Side-chain changes in a minibinder against a Sporolactobacillaceae anti-sigma factor antagonist

The binder covered a largely helical surface of an anti-sigma factor antagonist from Sporolactobacillaceae, where nonpolar side chains lay among charged and polar ones. All structures and binding effects described here were computed, and none was measured.

Target sequence: MNLSIERENQRINTNRVVVSGEIDVFTAPEFKKNLLPLTELNGGALILDLNKTNYMDSTAIGVIVAALKSSVKHHCKFSVVGLTPRIERLFEITGLTELIARTQVGGGDTNE

Starting binder, 77 residues: SSISNLSSEEINKYLLEKFKENPKEFFDLLQKDDEIFEKVKEILKSKKYIKILLKLIEKNPEMDFDEMFKIILKKLQ

Predicted starting complex, target first:
Amino acid sequence: MNLSIERENQRINTNRVVVSGEIDVFTAPEFKKNLLPLTELNGGALILDLNKTNYMDSTAIGVIVAALKSSVKHHCKFSVVGLTPRIERLFEITGLTELIARTQVGGGDTNE
Amino acid sequence: SSISNLSSEEINKYLLEKFKENPKEFFDLLQKDDEIFEKVKEILKSKKYIKILLKLIEKNPEMDFDEMFKIILKKLQ
């Protein structure tokens, strides 16, 4: 198993999920199982820390998109931190960088 | 680089065909190859790309990301 997940309860209804290893078609179900429920905490916040994540594929991106959508639906803040240069490329190419910015921080700038 | 001489239309066509062949290899290539990454980034900088992506996510809650990305690449041609 090339995936390890650590969950930390932070102050003021904030959860931090630290993922180590690889998120791909084989590990994405476990990733989703641990991530999605934390997006359902109304008024809460979820921090996904990918500093120890060294590989992601499009299946992993799909899980993050689902988490982002769920976080908006449930009024839960969702942020991603700790991107390595390699994972940052993937976020930029897939549009996740811009999608998170438009749905979490600036929300209203899309009415132009 | 020979890729730097291709038009945006030619690059889009190449990327769509590469993605259709093997999406996993396509994303792996983008993560490892600086030249191809920069060309793809330049193509996808358009506000058109993100607007299409946002609409697809909103209207299609169960759509797989590879399918969404394929639709976007086709629309950018």

Binder helices 2 and 3 lay across target Y55, S58 and the helix running through R86 to T94. Helix 4 reached target V65, K69 and the stretch from I93 to R102, while helix 5 met target S58, I61 and T94. Each variant was made from and compared with the parent sequence, meaning the best design up to that point. All changes were in the binder.

1. Against the parent sequence, the L44M variant tied on predicted affinity. L44, in helix 3, had rested against target I93, which methionine only grazed, and the salt bridge from binder K41 to target E92 disappeared. Neither loss registered in the outcome, and leucine was kept.

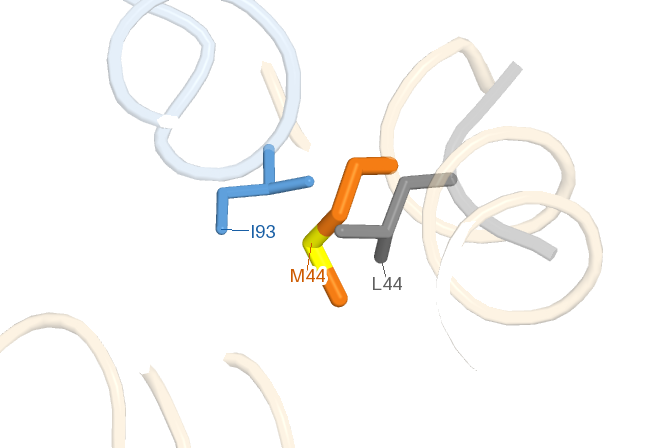
L44M beside target I93, with the old side chain in gray, the new one in orange and the target in blue. These views use one predicted model apiece and draw its polar contacts as dashes; the text follows the consensus of the predictions, so the two can differ.

2. The binder bearing D28F was predicted to engage the target less tightly than the parent did. D28, in helix 2, had lain against target Y55 and hydrogen-bonded to it, whereas the phenylalanine could not be placed reliably. Its ring cannot form that bond, which may explain the loss. D28 stayed.

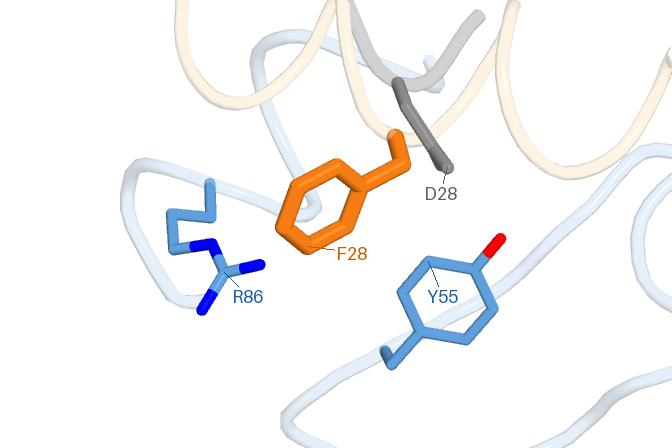
D28F with target Y55 and R86.

3. The F27L variant's modelled engagement with the target faded. F27, in helix 2, had spanned target S58, L90 and T94, while the position of the leucine was uncertain. The smaller side chain probably could not fill the same space, and F27 was retained.

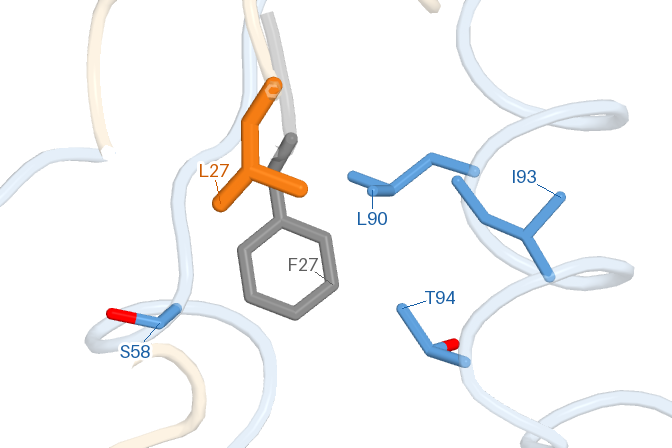
F27L with target S58, L90, I93 and T94.

4. The L54M variant beat the parent sequence on predicted affinity. Leucine at this helix 4 position had touched target L99, and methionine reached both L99 and R102. Its longer, flexible chain may have fitted better along the nonpolar stem of the arginine. L54M was carried forward.

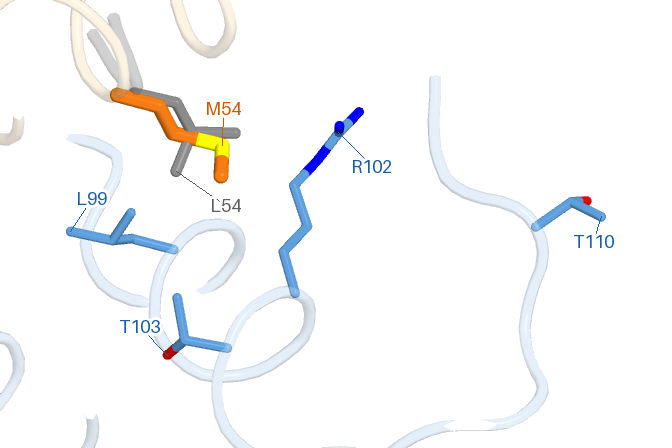
L54M with target L99, R102, T103 and T110.

5. With K41E/M54L, the binder was predicted to hold the target far less tightly than the parent did. K41, in helix 3, had only skimmed target E92 and I93, and glutamate put a second negative charge beside E92. L54 still met target L99 and R102, while binder I50 exchanged target L99 for G95. Undoing the preceding gain presumably cost something, and charge repulsion plausibly added to it, although K41E was not tested alone. Neither change was kept.

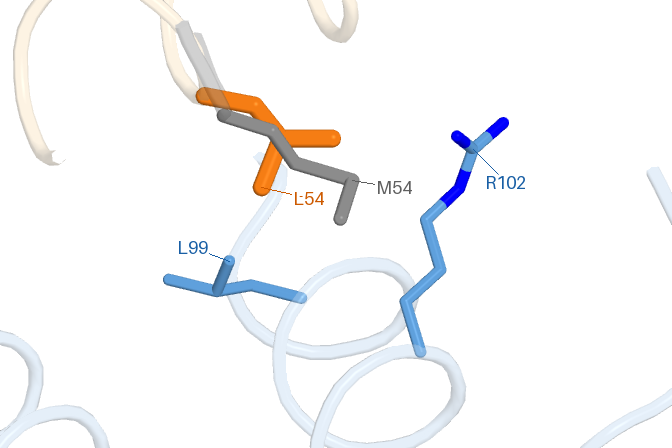
M54L with target L99 and R102.

6. Computed engagement remained steady with K59E. Neither lysine nor glutamate at this helix 4 position made lasting contact with the target, which probably explained why the charge reversal was tolerated. Binder L44 lost contact with target I93 at no evident cost. The parent sequence was unchanged.

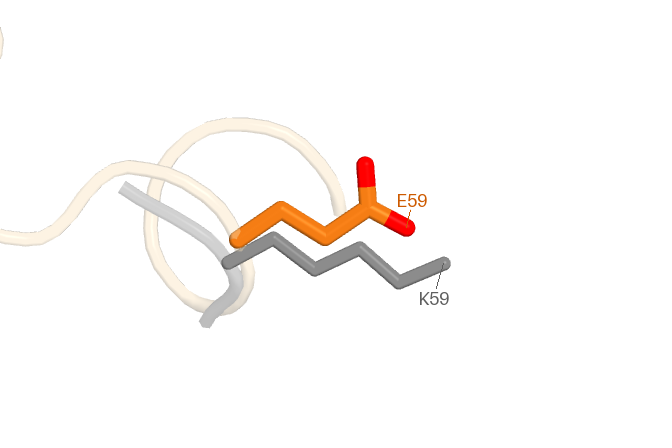
K59E, with no target residue near enough to be drawn.

7. The K41Q/Y49F variant matched the parent sequence on predicted affinity. Glutamine replaced the glancing contacts of K41 with a hydrogen bond to target E92. In helix 4, F49 stayed against target T94 but, lacking the hydroxyl, lost the hydrogen bond to its backbone. Binder F27 and L53 gained contacts with target I93 and G95, respectively. These effects may have cancelled or may each have been small, and the pair was not adopted.

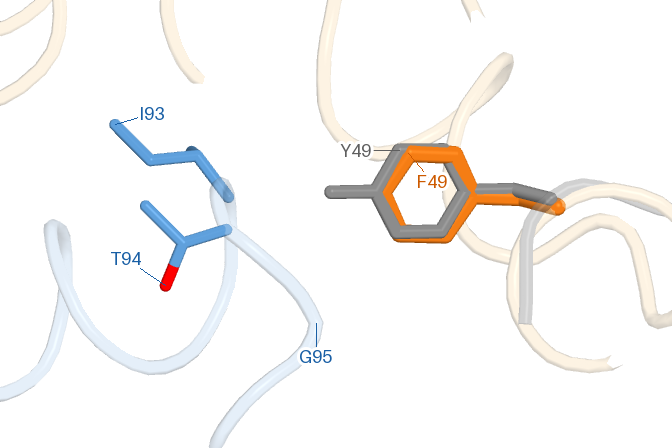
Y49F with target I93, T94 and G95.

8. The binder bearing Q31M was predicted to engage the target more tightly than the parent did. Both side chains at this helix 2 position lay against target R86 and L90, and a backbone hydrogen bond to target R89 was no longer seen after the change. A nonpolar chain probably suited the leucine and the arginine stem better than an amide, which is costly to remove from water. Q31M joined the parent sequence.

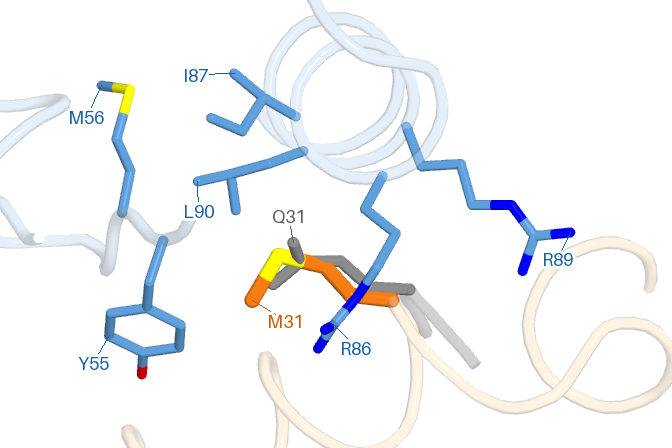
Q31M among target Y55, M56, R86, I87, R89 and L90.

9. The L30V variant's modelled engagement intensified. Valine, in helix 2, preserved the contact of leucine with target I93 but not its backbone hydrogen bond to target R89. Farther away, binder I57 settled against target K69. The local contacts did not explain the gain, though a smaller residue may have let the binder seat differently. L30V was carried forward.

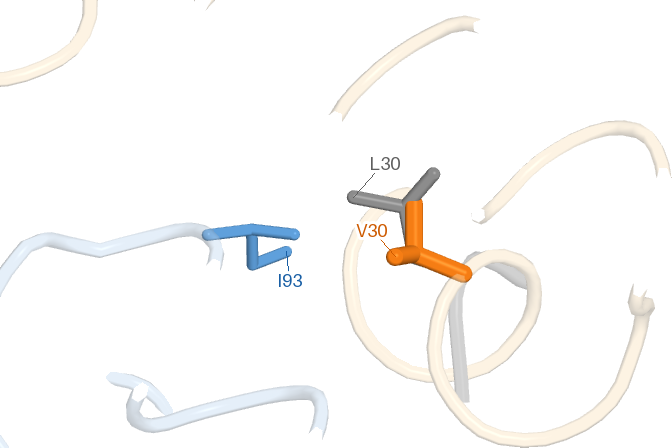
L30V with target I93.

10. Against the parent sequence, D34W tied on predicted affinity. D34, in helix 3, had formed a salt bridge with target R89, and tryptophan instead leaned on that arginine. Binder F37 also gained contact with target E92. Aromatic contact apparently made up for the lost charge pair without surpassing it, and D34 remained.

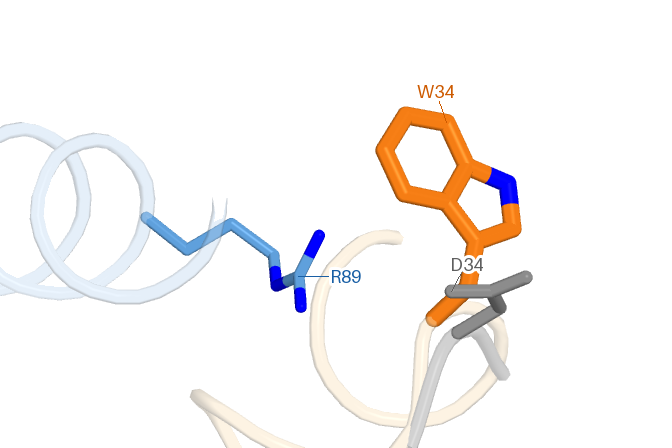
D34W with target R89.

11. The binder carrying V40A/K41R was computed to bind more tightly than the parent. In helix 3, alanine gave up most of the contact that valine had made with target I93, while arginine kept the contact of lysine with target E92 and added a salt bridge. Binder F69 gained contact with target I93 as binder F27 lost it. The charge pair, the repacking or both could have been responsible, since neither change was tested alone. Both entered the parent sequence.

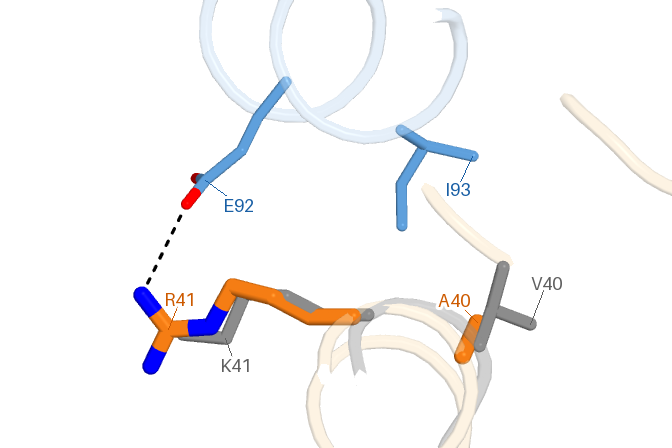
V40A/K41R with target E92 and I93.

12. Predicted engagement held steady with F37Y. Either ring at this helix 3 position lay against target R89 and I93, and the added hydroxyl appeared to contribute little. F37 was kept.

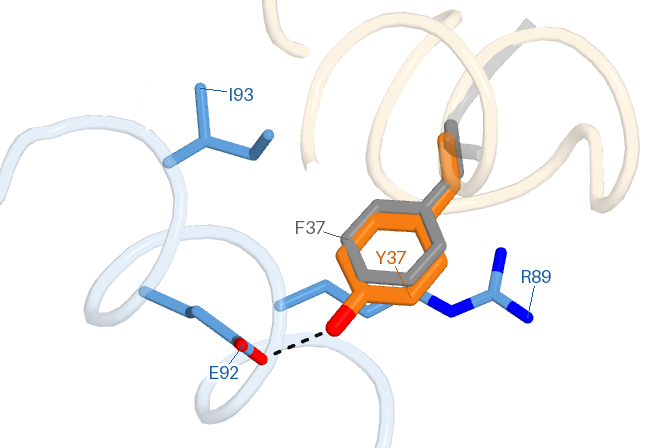
F37Y with target R89, E92 and I93.

13. The K24Q/F37Y variant lost to the parent sequence on predicted affinity. Q24, in helix 2, kept the hydrogen bond of lysine to target Y55, touched target D57 and bonded to the backbone of target S58. Y37 stayed on target R89 but traded I93 for a hydrogen bond to E92. Binder F69 also left target I93, and binder V30 gained a backbone hydrogen bond to target R89. The new polar contacts apparently failed to offset the lost charge or nonpolar contact, and both changes were dropped.

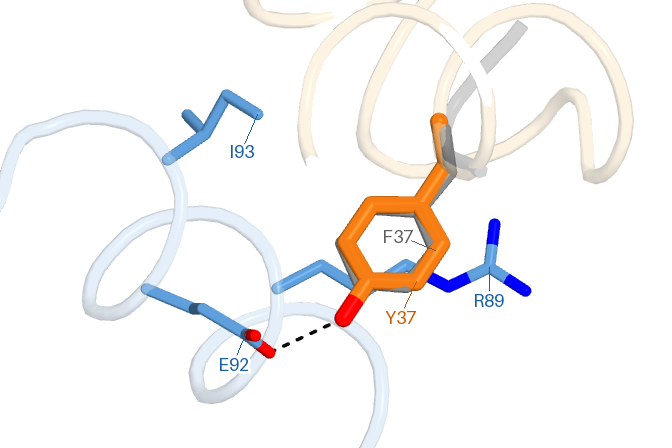
F37Y shown with target R89, E92 and I93.

14. The binder bearing K24Q alone was predicted to engage the target less tightly than the parent did. Glutamine touched target D57 in place of the hydrogen bond to target Y55, and binder V30 again made its backbone bond to target R89. The Y55 bond had survived in the preceding variant, so the loss common to both was the positive charge, which may have complemented nearby target D57. K24 stayed.

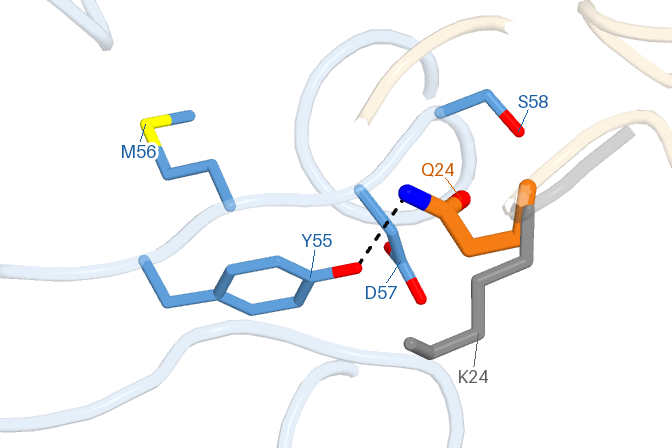
K24Q with target Y55, M56, D57 and S58.

15. The I72V variant's modelled engagement weakened. Neither residue at this helix 5 position touched the target consistently, and new hydrogen bonds involving backbone atoms linked binder V30 to target R89 and binder Y49 to target G95. The contacts did not account for the loss, though the shorter side chain may have loosened the binder's own core. I72 was retained.

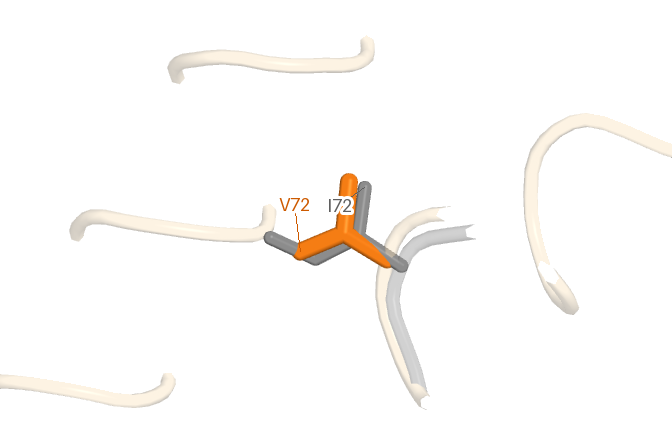
I72V, with no target residue close enough to appear.

16. The E67K variant drew level with the parent sequence on predicted affinity. This helix 5 position had no persistent target contact with either charge, which probably made the reversal harmless. The change was not adopted.

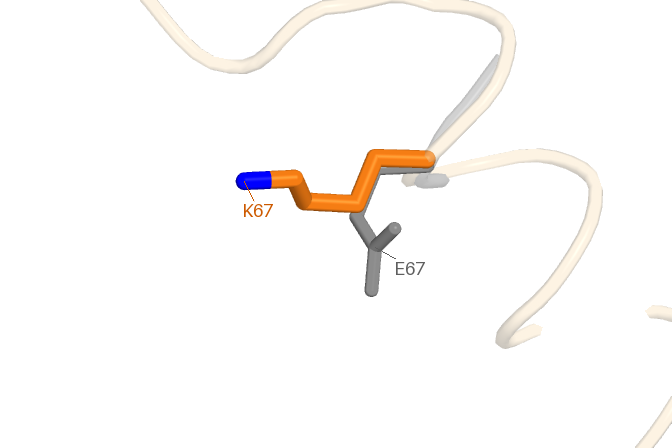
E67K, with no target residue within drawing range.

The best design carried L30V/Q31M/V40A/K41R/L54M. It was predicted to bind far better than the starting binder, and its interface was modelled with confidence.

Final sequence: SSISNLSSEEINKYLLEKFKENPKEFFDLVMKDDEIFEKAREILKSKKYIKILMKLIEKNPEMDFDEMFKIILKKLQ

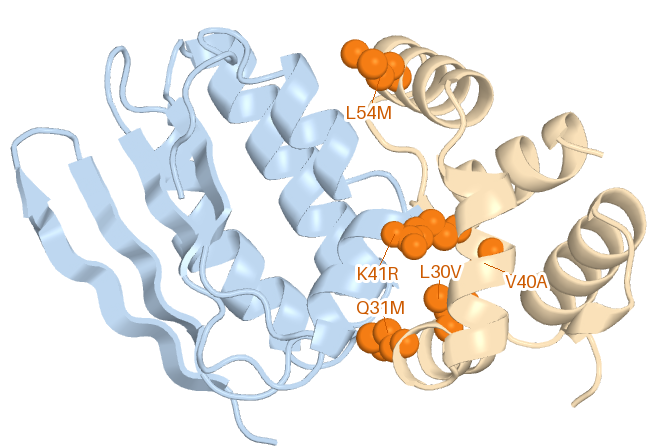
The final complex, with the target in pale blue, the binder in pale orange and the side chains that differ from the start as orange spheres.

Overall, the predictions favored a nonpolar center over target L90, I93 and T94, with the aromatic F27 rather than leucine, valine rather than leucine at binder position 30, and methionine rather than glutamine at 31. Binder F37, L44, Y49, F65 and F69 completed this patch. A second patch around target L99 and R102 was covered by binder I50, I57 and position 54, where methionine was preferred to leucine.

Around these patches, the predictions favored complementary polar groups: binder K24 and D28 at target Y55, aspartate or tryptophan at binder position 34 against target R89, and binder R41, introduced together with A40, opposite target E92. They argued against removing the charge of binder K24, replacing D28 with phenylalanine, shortening F27 or I72 and, on the evidence of one paired change, placing an acid beside target E92. Charge reversals at binder positions 59 and 67, away from the interface, offered no predicted benefit.